Interface mutations in a minibinder designed against adenosylcobinamide kinase

The site on bacterial adenosylcobinamide kinase presents a binder with several kinds of chemistry at once. A glycine-rich loop carrying arginines lies near a stretch of mixed charge and a set of helices with exposed nonpolar side chains. A binder has to cover the nonpolar surface while offering partners to the polar groups that it shields from water.

Target sequence: MGKIVFVTGGRRSGKSAYAQNLAESLKNKPMLYIATCPVIDEETKTRIENHKRDREGAGWDTKEETVDIAGVIREAKGYKTILVECLTLWINNIMFEAGKNGEQVTELTVSKLAQDALAECRKSDSTVIFVSNEVGLGIIPDNRLARNFSDIAGRVNQIIAGEADQAVMMASGLPITLK

Starting minibinder, 64 residues: MSYPAHFALLFPDPFKEWVRENPGLEPFGELFTEETLATDTPEARELRKVVRRFAHYMIKDLLQ

Backbone model:
Amino acid sequence: MGKIVFVTGGRRSGKSAYAQNLAESLKNKPMLYIATCPVIDEETKTRIENHKRDREGAGWDTKEETVDIAGVIREAKGYKTILVECLTLWINNIMFEAGKNGEQVTELTVSKLAQDALAECRKSDSTVIFVSNEVGLGIIPDNRLARNFSDIAGRVNQIIAGEADQAVMMASGLPITLK
Amino acid sequence: MSYPAHFALLFPDPFKEWVRENPGLEPFGELFTEETLATDTPEARELRKVVRRFAHYMIKDLLQ
């Protein structure tokens, strides 16, 4: 069975650089970058394409997937290293898609999706690195949507970190080992 | 609702901080409500442009 790694931190904590450097240091190719960043306009599309091209130069294949990360992990059988960037945007995307249909997303809904992704990790021999953000450390937001998001993000972080073999929190560019 | 508007509503405090840090955008902190974003007024149209700029900024920031 492969390893599950969880990397989290605040804004500008160095978490993405740390996770990518960790993945590349494993020397376990081929490597897959699962990009959860949505295409929100033509400017974003161009930026995503450029980053994809740059990552290819560093040995990454890229899969753009905003919601079904479990499905991508399941289909990634040939990859030795998988980096999921990021769970924060992933949750946002799930909430956005549900909202288009007038549906509410609960902690239970997203928890099941997180567990599904972890189940695919455990069936795989790949090392899977999840990147997240610590969005719940501040004052409770003053609107319902933001409160729901913060609660869901916190729960997902607990679920992934609890199942991870390694967990790191980035603070000011420095890694703090959590497990 | 558009993705940038939805996204900004998930990060209300970062949005308000960001507009305070950007000259000329300060008034959008008070305009920033779900109600305004759902309305078709000149103020709402300008707010939607501002939230798109914020979405680009914040997505990049979340990936650092």

All structures and all gains or losses in binding described here were computed, and none was checked by experiment.

In the starting model, binder helix 1 and the residues just after it lay against target N92, M95, F96, L145 and F149. Binder helix 5 ran from target I40 and D41 past L89 to the loop bearing R11 and R12. Each variant was made from the current lead, initially the starting design, and was compared with it. Mutations were carried forward only when a variant became the new lead.

The P12S mutation was predicted to be severely damaging. Binder P12, at the start of helix 2, had rested against target A146, and the serine variant could not be placed reliably on the target. Proline offers a nonpolar ring and restrains the backbone, so serine may have cost both a contact and some local rigidity.

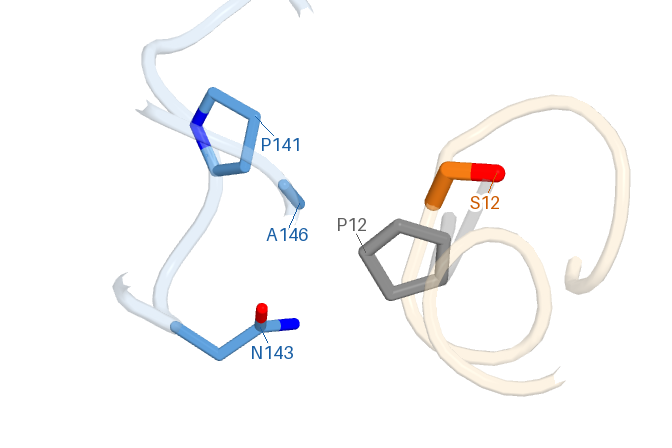
P12S is overlaid on the current lead's pose near target P141, N143 and A146, with the old side chain in gray, the new one in orange and target residues in blue. Each close-up shows one of several predicted models, with close polar atoms joined by dashes; the description keeps to bonds found in a majority of the models.

With L9D and H56Y together, predicted affinity decreased sharply. Binder L9 in helix 1 had covered target L145, while H56 in helix 5 had fitted against target I40, E43 and T44 and hydrogen-bonded to D41 and R47. No dependable binding geometry emerged for the variant. A charge beside a leucine and a larger ring in the histidine's place could each be unfavorable, but their effects could not be separated.

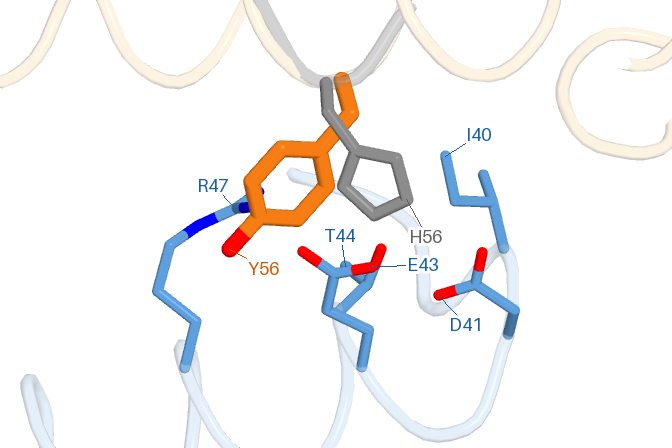
H56Y is overlaid on the current lead's pose among target I40, D41, E43, T44 and R47.

D61R was predicted to be tolerated, with no clear gain, and was not retained. Binder D61 in helix 5 had formed salt bridges with target R11 and R12. The new arginine lay along both and made a backbone-to-backbone hydrogen bond with R12, although it brought like charges close and binder Y57 lost its bond to target R11. The added packing and backbone bonding may have offset the loss of charge pairing.

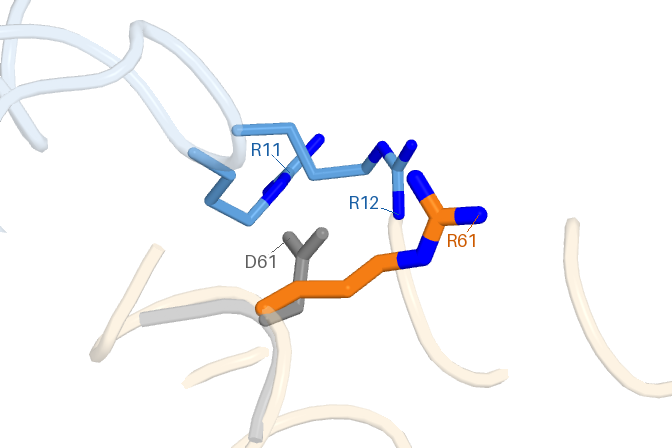
D61R is shown beside target R11 and R12.

The modelled interface deteriorated with Q64Y. The backbone of the binder's terminal glutamine had hydrogen-bonded to the backbone of target G14 and K15. Tyrosine instead packed against target H51 and hydrogen-bonded to it, and binder L63 gained contact with target C37. These new interactions apparently did not make up for releasing the terminus from the glycine-rich loop.

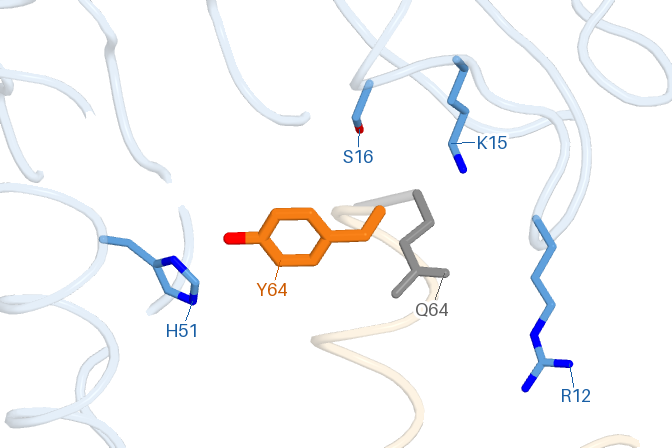
Q64Y is shown with target R12, K15, S16 and H51.

D61P was predicted to be damaging. Proline only grazed target R11 and S16, the aspartate's salt bridges were gone, and the backbone of neighboring binder L62 lost its hydrogen bond to target K15. Because arginine had been tolerated here, loss of the negative charge seemed an insufficient explanation. More probably, proline, which has no amide hydrogen, distorted the end of helix 5.

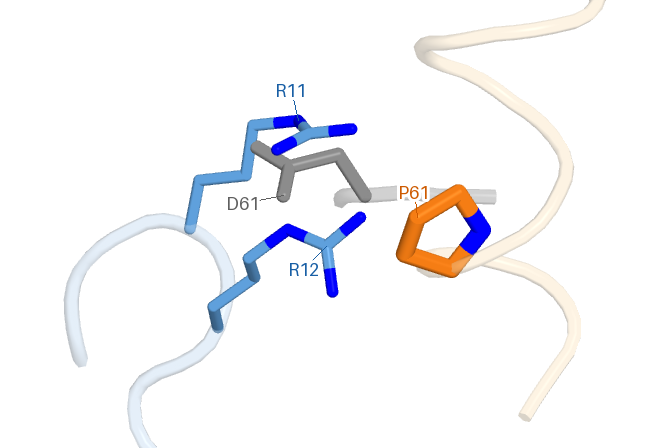
D61P is shown next to target R11 and R12.

Y57W left predicted affinity essentially unchanged, and the current lead stood. The tyrosine in binder helix 5 had hydrogen-bonded to target R11, whereas tryptophan packed against that residue. Arginine can accommodate either a hydrogen-bond acceptor or an aromatic face, and here the two appeared to be of similar value.

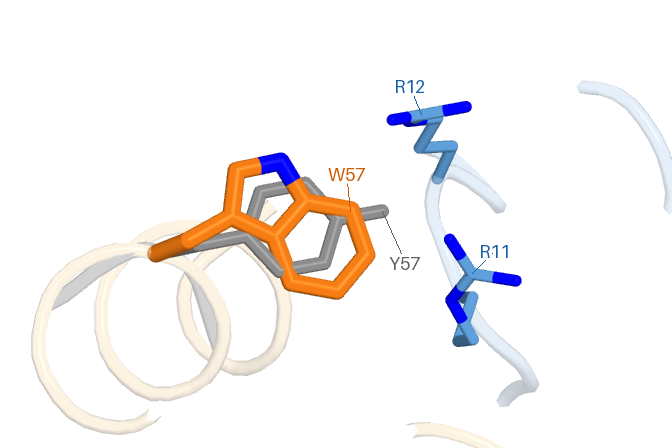
Y57W is shown with target R11 and R12.

With H56I, the modelled interface deteriorated severely. The variant had no reliable bound arrangement, so new contacts could not be assigned. Isoleucine cannot reproduce the histidine's hydrogen bonds to target D41 and R47, and its branched shape may fit poorly where a flat ring had met target I40, E43 and T44.

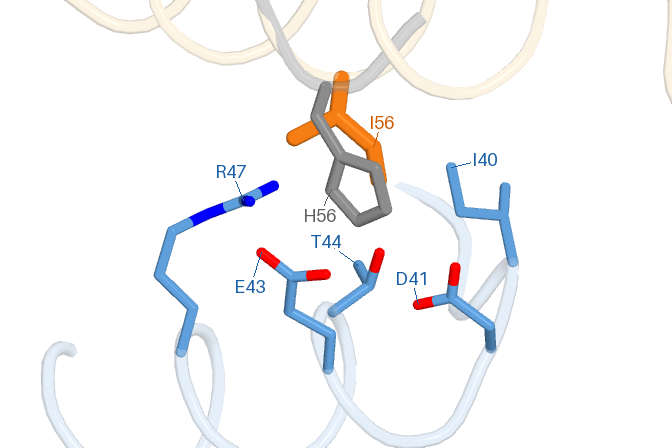
H56I is overlaid on the current lead's pose with target I40, D41, E43, T44 and R47.

H56F decreased predicted affinity, though less drastically than isoleucine had. Phenylalanine made only glancing contact with target E43, T44 and R47, and the hydrogen bonds to D41 and R47 disappeared. An aromatic ring alone was therefore not enough, which suggested that histidine's compact size and polar nitrogens suited this partly charged patch.

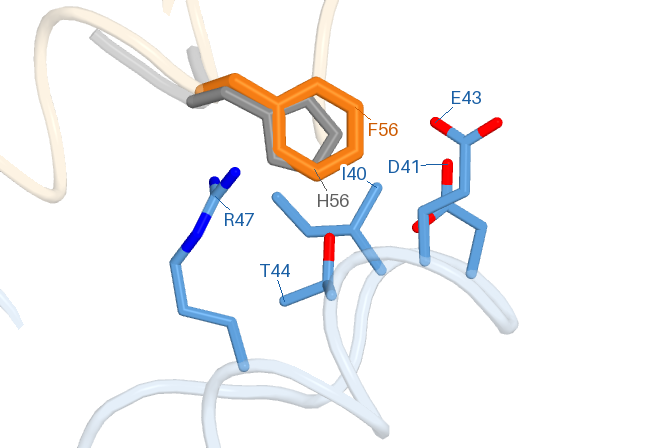
H56F is shown among target I40, D41, E43, T44 and R47.

E17M was predicted to be tolerated but offered no advantage and was not kept. Binder E17 in helix 2 had formed a salt bridge with target R11. Methionine made no persistent target contact, while binder H6 gained a hydrogen bond to the backbone of target F96. The salt bridge seemed dispensable, perhaps because binder Y57 and D61 also engaged that arginine.

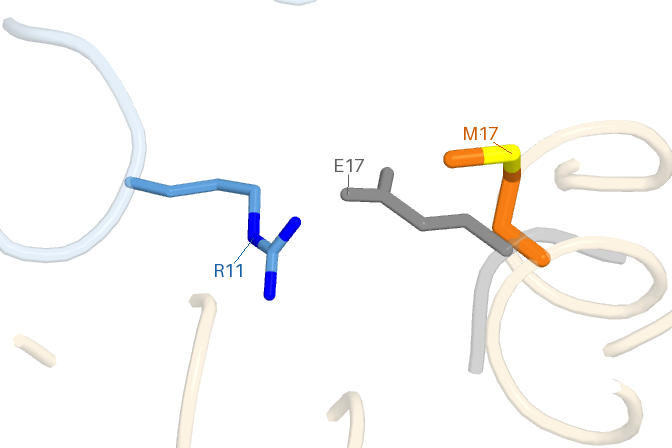
E17M is shown with target R11.

L10V was predicted to be advantageous, and this variant became the current lead. The leucine in binder helix 1 had contacted target N92, M95, L145 and F149. Valine kept only L145 and F149, and binder H6 gained packing against target L145. The shorter side chain may have let the helix settle more comfortably while preserving the useful nonpolar contacts.

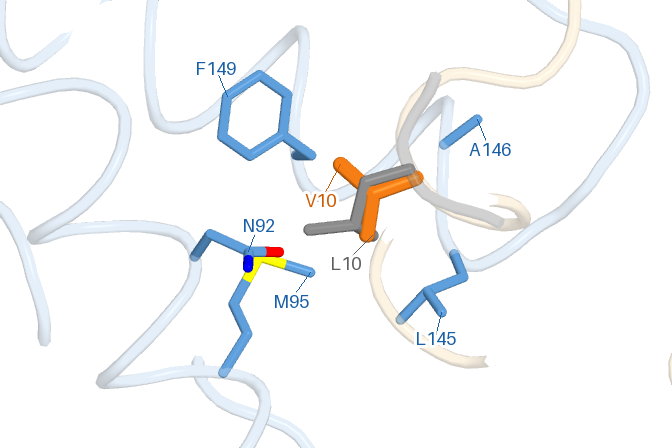
L10V is shown with target N92, M95, L145, A146 and F149.

Combining A55I and L62E, both in helix 5, decreased predicted affinity. Isoleucine packed against target I40, which alanine had scarcely reached. Glutamate formed a salt bridge with target K15 but gave up the leucine's packing against target T88, L89 and N133, and the backbone of binder L63 lost its hydrogen bond to target S16. Removal of the leucine was a plausible cause, although A55I could have contributed, since binder H56 also lost contact with target I40.

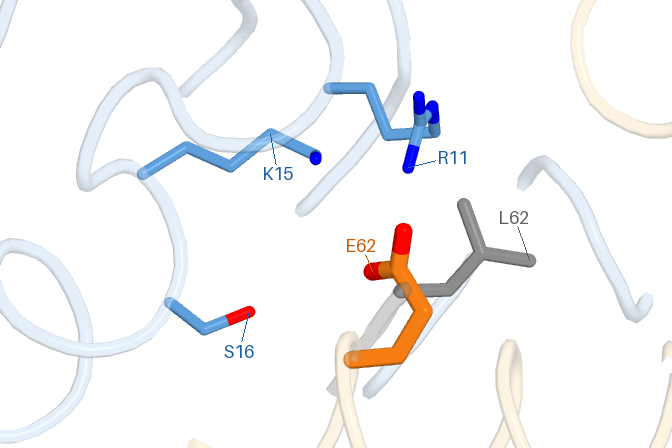
L62E is shown near target R11, K15 and S16, with the earlier binder overlaid on the variant's pose.

F7Q was predicted to be strongly damaging. Binder F7 in helix 1 had lain against target L89 and N92, and the glutamine variant yielded no trustworthy complex. A polar amide was probably a poor substitute for nonpolar bulk here, whether in meeting the target or in supporting the binder's own fold.

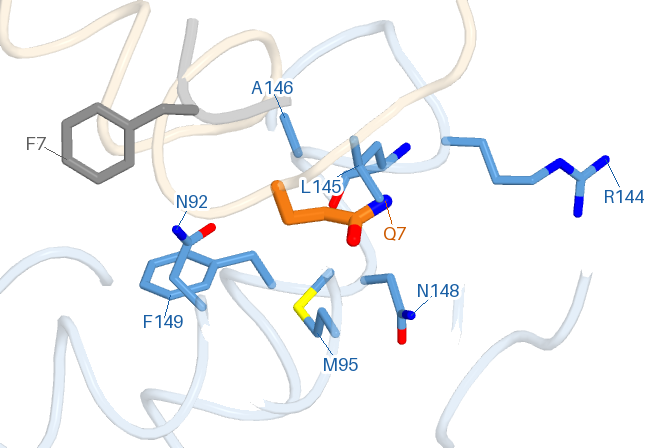
F7Q is overlaid on the current lead's pose, with target residues including N92, M95, L145 and F149.

The modelled interface deteriorated with L62H. Histidine left the leucine's site on target T88, L89 and N133, lying instead against target R11 and R12 and hydrogen-bonding to R12. Binder H6 and V10 also lost contact with target L145. As with glutamate, a polar residue at position 62 found a new partner but apparently could not replace the leucine's packing.

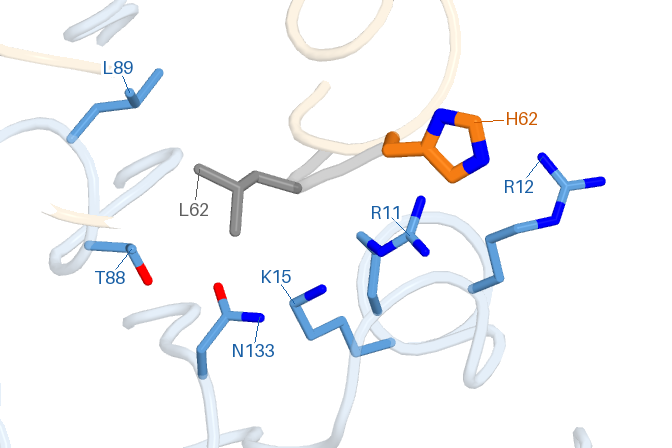
L62H is shown with target R11, R12, K15, T88, L89 and N133.

Predicted affinity increased with F7L, which joined L10V in the current lead. Leucine only brushed target N92, where phenylalanine had packed against both L89 and N92. Elsewhere, binder Y3 gained packing against target N93 and binder K60 against target R47, while binder Q64 lost a hydrogen bond to target R12. The contacts at position 7 did not themselves explain the gain. Taken with F7Q, the result suggested that a smaller side chain could ease the fit provided it remained nonpolar.

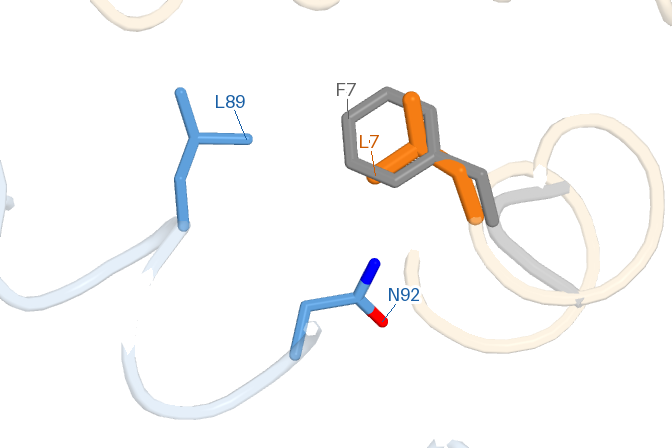
F7L is shown beside target L89 and N92.

The pair L7S and R52E caused a large decrease in predicted affinity. Binder L7 had made only light contact with target N92, while R52 in helix 5 had formed a salt bridge with target D41 and a hydrogen bond to the backbone of I40. The variant could not be positioned with any certainty. Glutamate would be expected to repel target D41, and serine removed nonpolar bulk from position 7, so either or both could have been responsible.

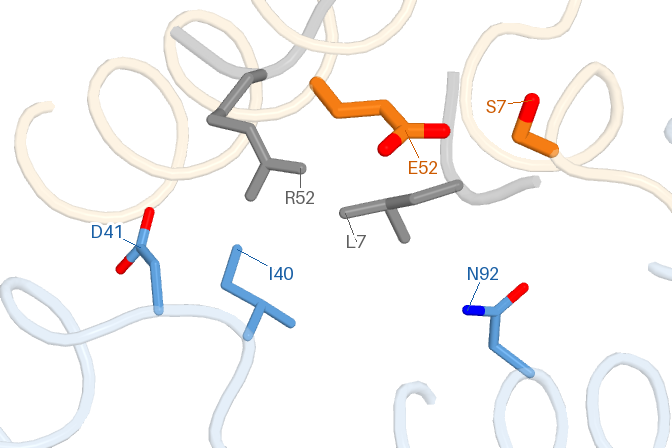
R52E and L7S are overlaid on the current lead's pose with target I40, D41 and N92.

F11T together with I59Q was predicted to be damaging. Binder F11, in the loop after helix 1, had packed against target F149, which threonine hardly reached. In helix 5, glutamine kept the isoleucine's contact with target C37 but lost that with L89. Both mutations thinned the nonpolar packing, a likely reason for the result, though neither was tested alone.

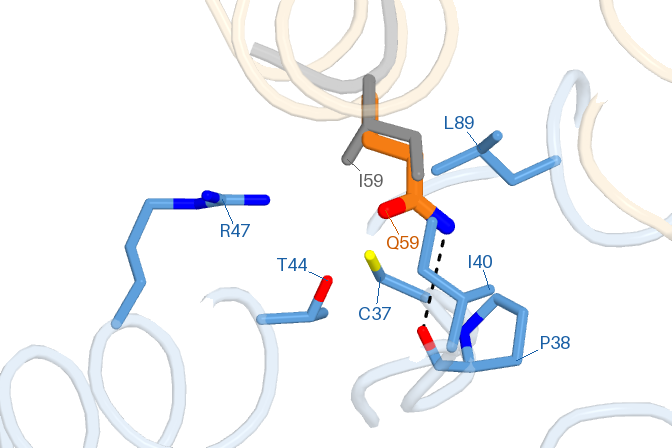
I59Q is shown with target C37, P38, I40, T44, R47 and L89.

When P12S was made in the lead carrying F7L and L10V, the modelled interface again deteriorated severely. Proline had still rested against target A146, and serine again gave no reliable placement. The changes in helix 1 had evidently not eased the dependence on this proline.

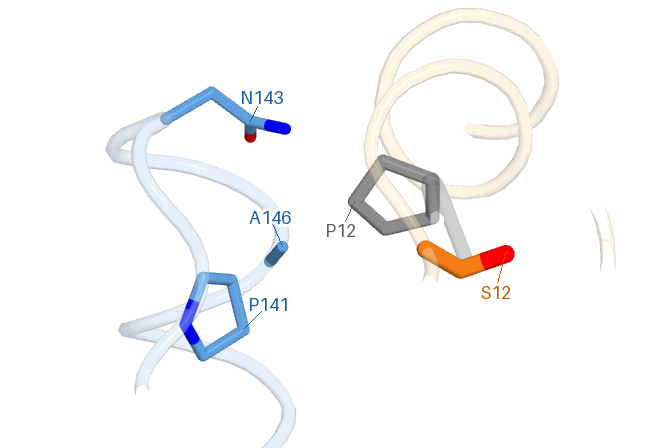
P12S is overlaid on the current lead's pose beside target P141, N143 and A146.

F32N with D61E was predicted to be advantageous, and both were carried forward. Binder position 32, in a loop, had no lasting target contact before or after. E61 kept the salt bridges to target R11 and R12 and extended its packing to R12. Binder Y3, H6 and L7 gained packing against target N92, although the Y3 hydrogen bond to it was lost, as were the contacts of binder H6 with target L145 and binder K60 with target R47. Glutamate's longer reach may have suited the arginines, but an indirect effect of F32N could not be excluded.

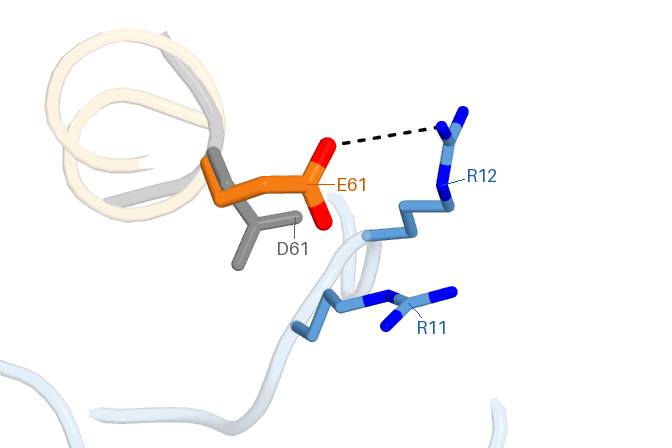
D61E is shown with target R11 and R12.

The best design overall carried F7L, L10V, F32N and D61E. Its predicted binding was far better than that of the starting design, and its interface was modelled with confidence.

Final sequence: MSYPAHLALVFPDPFKEWVRENPGLEPFGELNTEETLATDTPEARELRKVVRRFAHYMIKELLQ

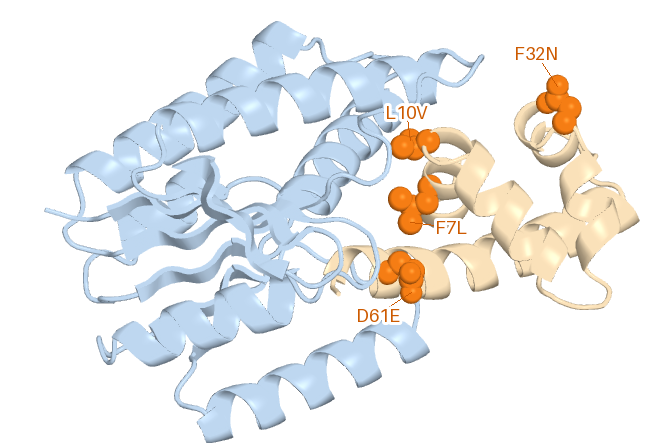
The whole final complex is shown with the target in pale blue, the binder in pale orange and the side chains that differ from the start as orange spheres.

Taken together, the predictions favored a largely nonpolar face on and just after binder helix 1. Moderately sized side chains, leucine at 7 and valine at 10, did better than the larger originals against target N92, L145 and F149. Proline at 12, against target A146, was strongly preferred to serine. Binder L9 and F11 added nonpolar cover but were changed only in paired mutations. Binder Y3 and H6 supplied packing and hydrogen bonds around target N92, N93 and F96, and were never varied.

Along helix 5, the predictions favored histidine at 56 to bridge target D41 and R47, leucine at 62 against target T88, L89 and N133, and a terminus whose backbone at L63 and Q64 bonded to target G14, K15 and S16. Paired mutations gave less direct support for arginine at 52 near target D41, a nonpolar residue at 59 and glutamate at 61. Binder positions 17, 57 and 61, facing the target's arginine-bearing loop, each accepted a change of chemistry. The predictions argued against polar replacements at 7 and 62, serine at 12, purely nonpolar residues at 56, proline at 61 and tyrosine at 64.